User: How can a nanobody grip a site where aromatic side chains sit on loops among polar groups, covering the rings while satisfying their neighbours? The target is a TlpA family protein disulfide reductase from Carboxylicivirga.

Target: MLAQEVENITISQLKERVAAGADTLYVINFWATWCHPCVEELPIFESDEVQQLGSNLKVLLVSLDFKSQKEKQLLPFLSKRQIKPEVVLLDERNPNEWIDKIDATWSGAIPATVVYHQKKKAFHEGEMDVPSLLELISNVQ

Starting nanobody: QVQLVESGGGLVQAGGSLRLSCAASGSISSIYLWGWYRQAPGKQRELVAAIDSLGGIDYADSVKGRFTLSRDNAKNTVYLQMNSLKPEDTAVYYCNVLTPGMYWGQGTQVTVSS

Predicted starting complex, target first:
């Protein structure tokens, strides 16, 4: 079985990708395989309501799983659950530095979701459902 | 709310050993990550060792083979056994949990003299 390729990414690289995306609506979710509420919410990002927002939507699932556990834990999880959105693995060493780069109000708890569109940003800490995700997205449109 | 109490730091000669403990109390029913970071003077805080709720353990390359992380669920405590200590291991060691929220201990000083 072919596993999804998972790029290692820093927060700076993530922000460069968002900046390069011009008109793209980015929905970025921070999660991990060991985070039960993160896993429970994953389907909302593939919901019909969210996918109907158009072809300029990009969902990016940023995993906090250990790099050393990518092959044994993350990749098998993605394959077994048939996770379709792009997954990247966070490559950051110091949470005190990168968490604030996403949002100054973030406690570091996951799940957490940030949306970017052009120069607007909205952030949510905690589990969401489809209506709350659509509301978060509306704040950047 | 989670409270973390670290102990076991101190001064030790190179080649020696220390065992750090971190006891957690409060609302701790779902600890996702539990581990140790350290910060040496003039350096950024870095991961030393951590265990996830699925039993995966990660160590910094600089401590592999010398440090061992273990967890005692009955006591809500993690231990860091530090063997073959080197002067470059000198740092403040911080206990860290990720649960709903990220929590840090106050830190315990480890000083390794040559």
């Amino acid at each position: 079985m072919l596993a999804q390729e998972v790029e290692n990414i820093t927060i700076s690289q993530l922000k460069e990708r968002v900046a390069a995306g011009a008109d793209t609506l980015y929905v970025i979710n921070f999660w991990a395989t060991w985070c039960h509420p993160c896993v429970e919410e994953l389907p909302i990002f593939e919901s019909d309501e969210v996918q109907q927002l158009g072809s300029n939507l990009k969902v990016l699932l940023v995993s906090l799983d250990f790099k050393s556990q990518k092959e044994k834990q993350l990749l098998p999880f993605l394959s077994k659950r048939q996770i379709k959105p792009e997954v990247v693995l966070l490559d950051e060493r110091n949470p005190n530095e990168w968490i604030d780069k996403i949002d100054a109000t973030w406690s570091g708890a996951i799940p957490a979701t940030v949306v970017y569109h052009q120069k607007k940003k909205a952030f949510h800490e905690g589990e969401m459902d489809v209506p709350s995700l659509l509301e978060l997205i509306s704040n950047v449109q | 709310q989670v409270q973390l109490v670290e102990s076991g730091g101190g001064l030790v000669q190179a080649g020696g050993s220390l065992r750090l403990s971190c006891a957690a109390s409060g609302s701790i029913s779902s600890i996702y990550l539990w581990g140790w970071y350290r910060q040496a003077p003039g350096k950024q805080r870095e991961l030393v060792a951590a265990i996830d709720s699925l039993g995966g353990i990660d160590y910094a390359d600089s401590v592999k083979g010398r440090f061992t992380l273990s967890r005692d669920n009955a006591k809500n405590t993690v231990y860091l056994q530090m063997n073959s200590l080197k002067p470059e291991d000198t740092a403040v060691y911080y206990c860290n949990v990720l649960t709903p929220g990220m929590y840090w201990g106050q830190g315990t000083q480890v000083t390794v003299s040559s």

Expert: Initially, CDR1 and CDR2 gather around the target's W34 and F66, while the binder's Y37, M102 and W104 meet the target's P95. Numbering is sequential along each chain, not an antibody scheme. Every structure and effect on binding here is a computational prediction, not a measurement.

User: What does Y32F do in CDR1?

Expert: The predicted effect is neutral, so the baseline stays. Phenylalanine keeps tyrosine's contacts with target W34 and P37 and adds C35, suggesting that the hydroxyl contributes little.

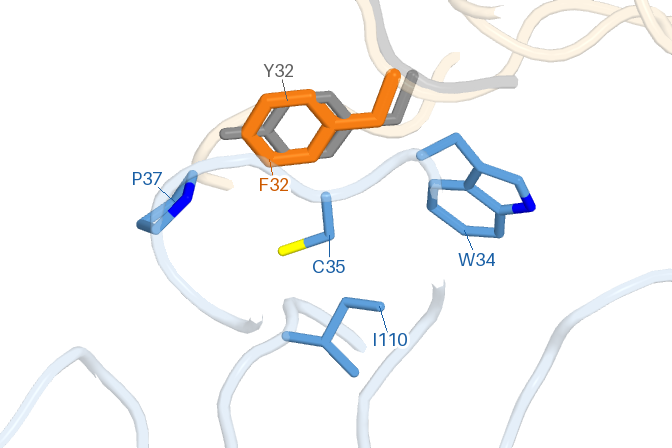
Y32F, with the old side chain gray, the new one orange, and target W34, C35, P37 and I110 blue. Throughout, dashed lines are the polar contacts of just the one model drawn; the description keeps to bonds found in a majority of the models.

User: And G56N in CDR2?

Expert: The modelled interface holds about level, and glycine stays. Asparagine rests against target F66 and Q69, which glycine only grazes, but the binder's D52 loses its hydrogen bond to target Q73, possibly offsetting the gain.

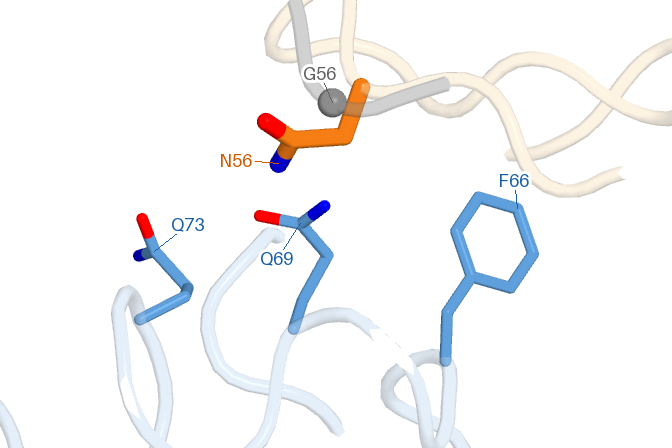
G56N beside target F66, Q69 and Q73.

User: What about I51V in the same loop?

Expert: This mutation is predicted to be neutral too, and is not kept. Either side chain only brushes target F66, though the binder's Q44 stops packing against target E97.

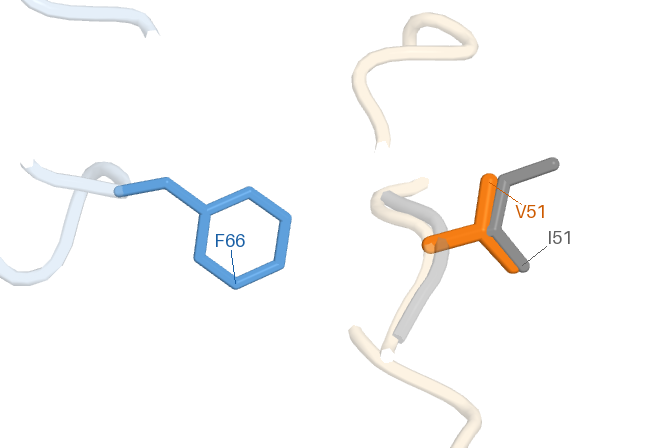
I51V beside target F66.

User: How does I57T fare?

Expert: The modelled interface improves, making this the baseline. Isoleucine skims target F66, S68 and Q69, whereas threonine hydrogen-bonds to S68 and Q69 through its backbone. The smaller, polar side chain may let CDR2 settle against this polar patch.

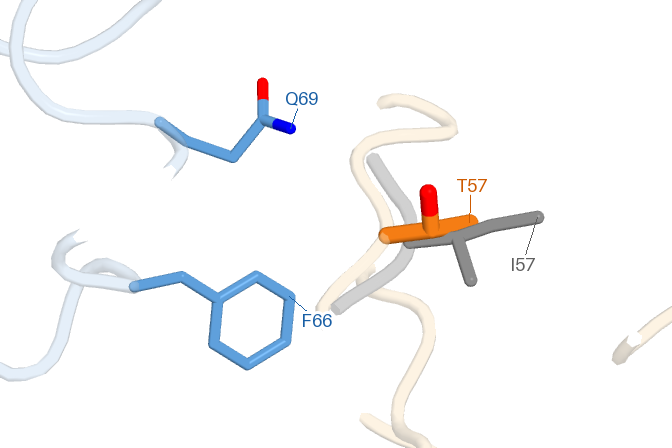
I57T with target F66 and Q69.

User: What happens with Y32I/L33M/S53I?

Expert: The predicted effect is strongly negative, leaving no reliable pose. In the baseline, all three residues engage target W34, with Y32 also reaching its P37 and L33 its F66. Disturbing the tryptophan's surroundings is a plausible cause, but no single mutation can be blamed.

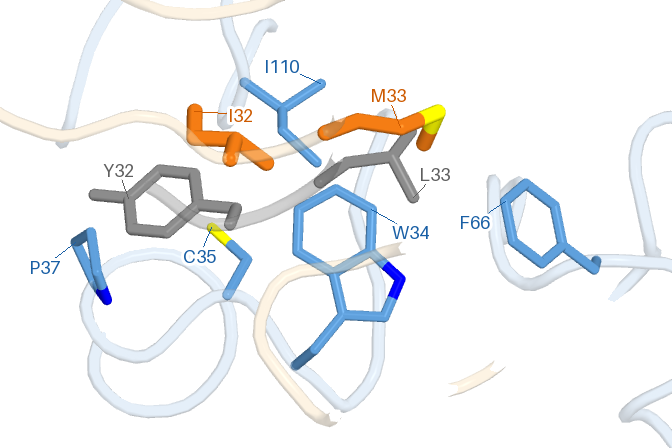
Y32I and L33M with target W34, P37 and F66.

User: And L54T/G56F/M102Q?

Expert: The modelled interface deteriorates sharply, and the binder's placement becomes uncertain. Baseline L54 lies against target T33, W34 and Q73, and M102 in CDR3 against target P95, I99 and G108. Polar replacements may weaken that packing, while a ring replacing glycine may crowd CDR2.

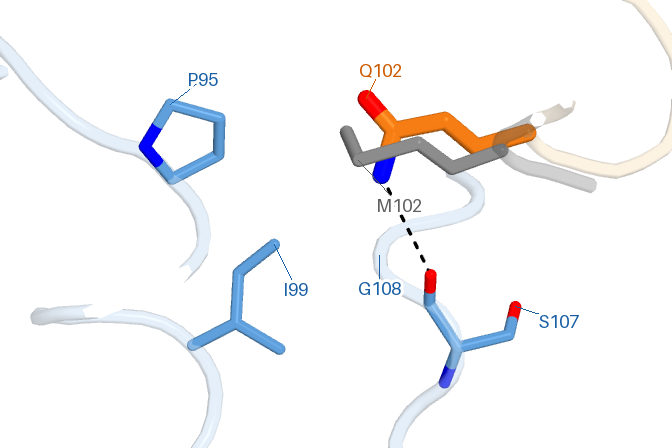
M102Q with target P95, I99, S107 and G108.

User: What comes of Y32G/D52N/P100Y?

Expert: Its predicted effect is negative. Glycine gives up tyrosine's packing against target W34 and P37, and Y100 in CDR3 makes only glancing contacts. N52 retains aspartate's contacts with target W34, F66 and Q73. The missing CDR1 side chain may matter, though this variant does not isolate it.

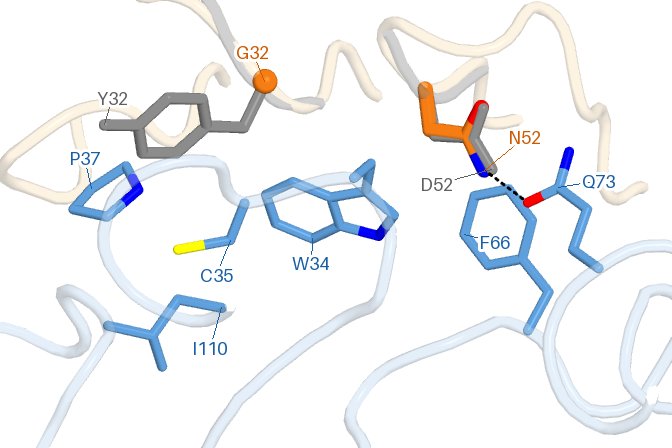
D52N and Y32G with target W34, P37, F66 and Q73.

User: What about D52N alone?

Expert: The modelled interface deteriorates. The neutral amide still sits against target W34 and F66, but here lacks the hydrogen bond to Q73. The binder also loses L54's contact with target T33 and T57's bond to target S68.

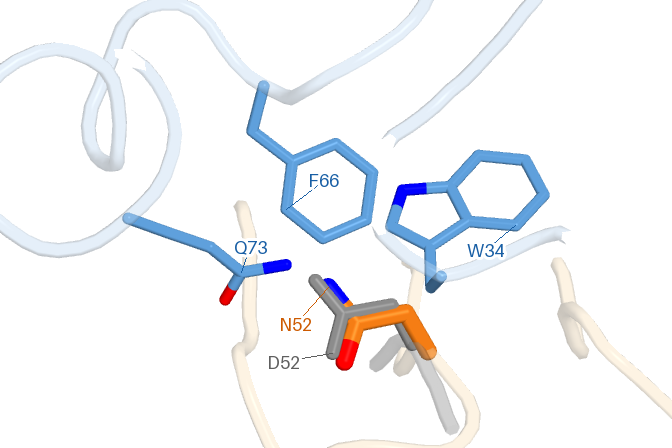
D52N with target W34, F66 and Q73.

User: How does L33W/D52L/M102L compare?

Expert: It has a large negative predicted effect, with no dependable pose to inspect. Tryptophan may be too bulky where L33 meets target W34 and F66, and leucine cannot reproduce D52's hydrogen bond. Branching at binder position 102 could also fit poorly against target P95.

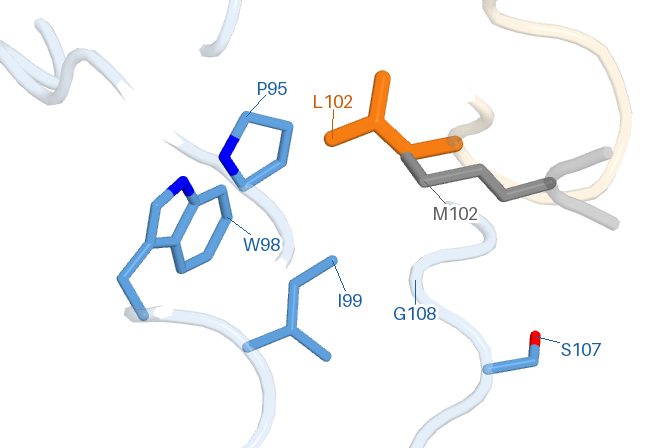
M102L with target P95, W98 and I99.

User: And L33S/L54H/T57L?

Expert: The modelled interface deteriorates severely, and no trustworthy arrangement emerges. Two leucines that touch target W34 become more polar, and the threonine bonded to target S68 and Q69 is replaced. Any of these could contribute.

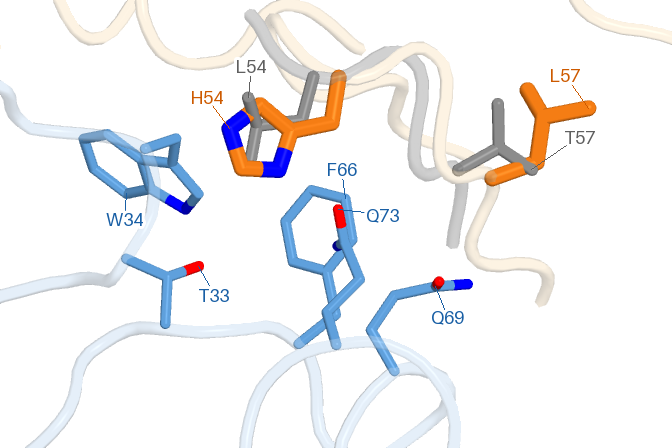
L54H and T57L with target W34, F66 and Q69.

User: What does S53M do in CDR2?

Expert: The predicted effect is negative. Serine hydrogen-bonds to the backbone of target W34, whereas methionine hardly reaches that residue, and the binder's L54 loses contact with target T33. A small hydroxyl seems better suited here than a long nonpolar chain.

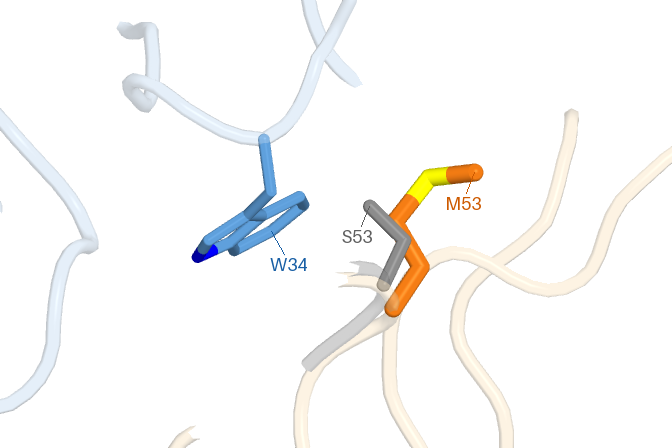
S53M beside target W34.

User: What about S29G/Y32L/D52N?

Expert: The predicted effect is positive, and all three join I57T in the baseline. Binder position 29 has no steady contact before or after. L32 keeps target W34 but not P37, while N52 keeps target W34 and F66 without bonding to Q73.

Farther off, the binder's M102 gains a backbone-to-backbone hydrogen bond with target S107, and W104 bonds to target N96. Meanwhile, Q44 loses its bond to target E97, and L54 its packing against target T33 and Q73. The binder may be reseating itself. Since D52N alone is unfavorable, its effect appears to depend on the accompanying mutations.

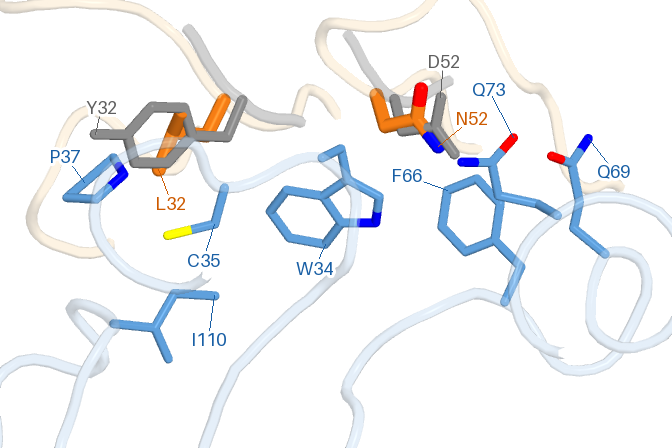
D52N and Y32L with target W34, P37, F66 and Q73.

User: How does N52Y/D58G/L98Q turn out?

Expert: The modelled interface deteriorates greatly, leaving the pose unresolved. In the baseline, N52 and CDR3's L98 touch target W34, while D58 meets target F66 and bonds to S68. Added bulk, a deleted side chain and new polarity could each disrupt this cluster.

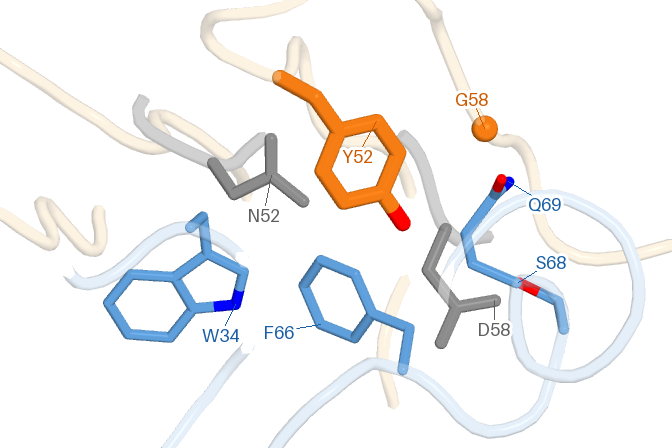
N52Y and D58G with target W34, F66, S68 and Q69.

User: And P100N in CDR3?

Expert: Here the modelled interface improves, so the mutation is carried forward. Proline lightly touches target A109 and I110, and asparagine is just as peripheral at target S107, A109 and E125. The binder's T57 even loses its bond to target Q69, so the contacts do not explain the gain.

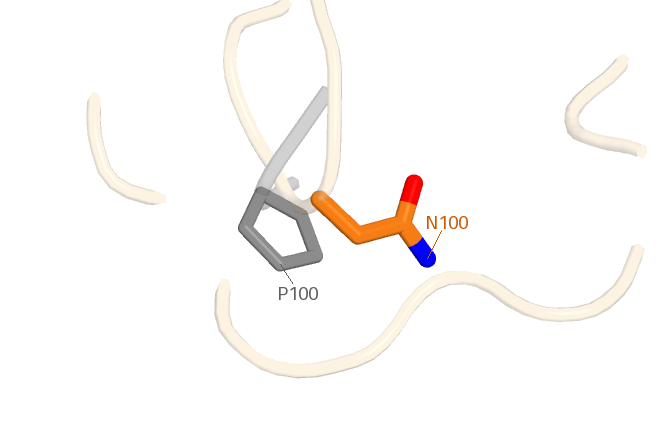
P100N, with no target residue near enough to draw.

User: What follows from L32G/L54P/N100D?

Expert: A strongly negative effect is predicted. Glycine loses leucine's packing against target W34 and C35, while P54 still meets W34 and D100 remains peripheral. The binder's S53 loses its bond to the W34 backbone, and its R45 loses contact with target N94. Proline may distort CDR2, but its share cannot be separated.

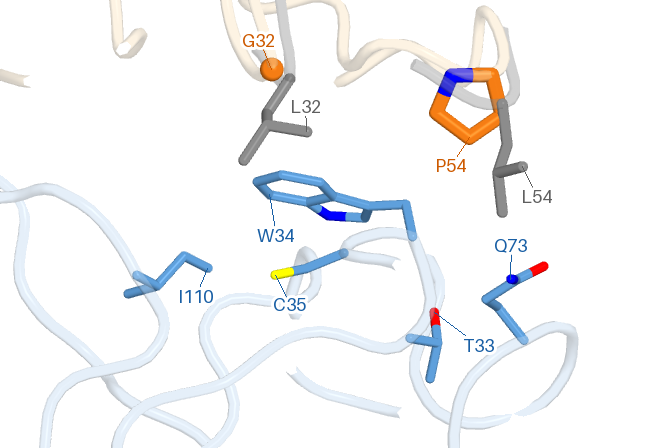
L54P and L32G with target T33, W34 and C35.

User: What about L33F/I51N/G101R?

Expert: The modelled interface deteriorates steeply, with no credible pose. Baseline L33 touches target W34 and F66, whereas I51 and G101 scarcely meet the target. Larger residues at 33 and 101 may crowd the interface, and asparagine at 51 may unsettle the binder's own packing.

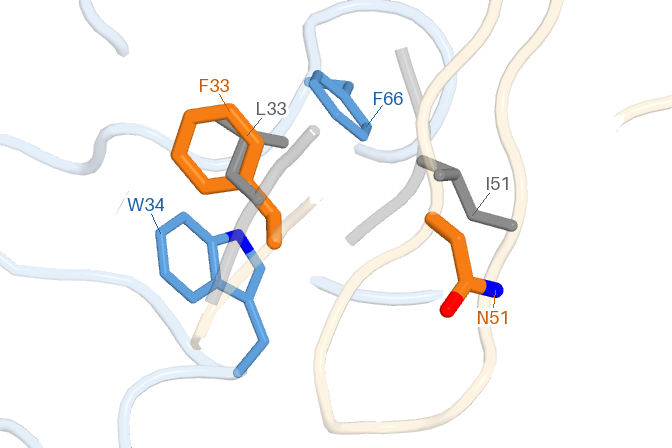
L33F and I51N with target W34 and F66.

User: And D58H in CDR2?

Expert: The predicted effect is negative, so aspartate stays. Histidine preserves the contact with target F66 and the hydrogen bond to S68, and the binder's T57 regains its bond to target Q69. These contacts leave the decline unexplained.

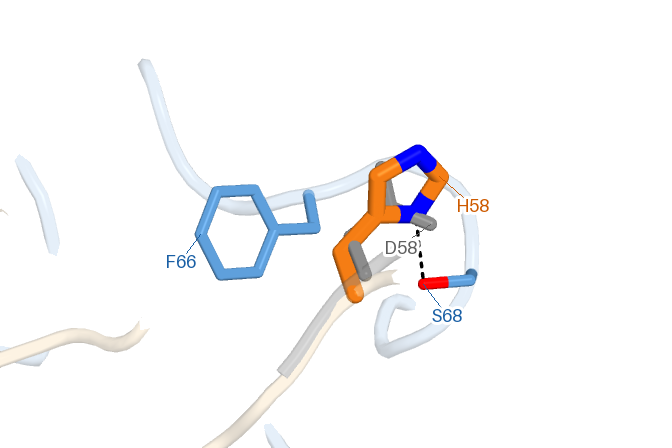
D58H with target F66 and S68.

User: Which design is best overall, and what does this target want?

Expert: The best carries S29G/Y32L/D52N/I57T/P100N. Its modelled interface is confident and greatly improved over the start.

Final nanobody: QVQLVESGGGLVQAGGSLRLSCAASGSIGSILLWGWYRQAPGKQRELVAAINSLGGTDYADSVKGRFTLSRDNAKNTVYLQMNSLKPEDTAVYYCNVLTNGMYWGQGTQVTVSS

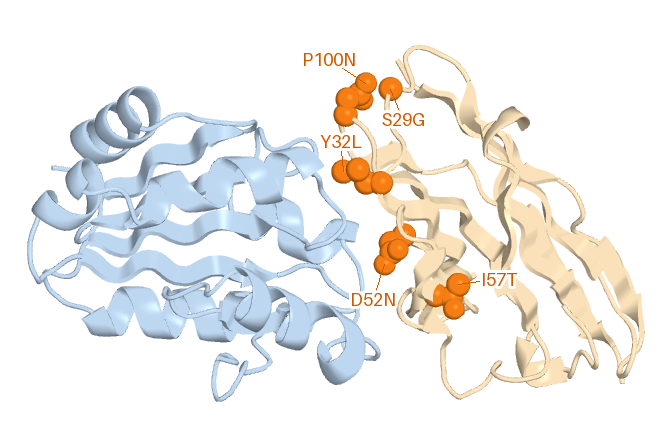
The final complex, with the target pale blue, the binder pale orange, and side chains that differ from the start as orange spheres.

The predictions favor moderately sized nonpolar side chains around target W34, supplied by binder L32, L33, L54 and L98, with L33 and A50 also covering target F66. Compact polar residues complete this patch: S53 bonds to the target's W34 backbone, D58 bonds to its S68, and N52 lies against both rings, though N52 is favored only alongside S29G/Y32L. At the edges, threonine is preferred to isoleucine at binder position 57, and asparagine to proline at 100.

A second patch uses binder Y37, M102 and W104 to cover target P95, with hydrogen bonds to target S107 and N96.

The predictions disfavor methionine at binder position 53 and histidine at 58. They also argue against stripping side chains or adding bulk or polarity around the target's two rings, although that evidence comes from combined mutations.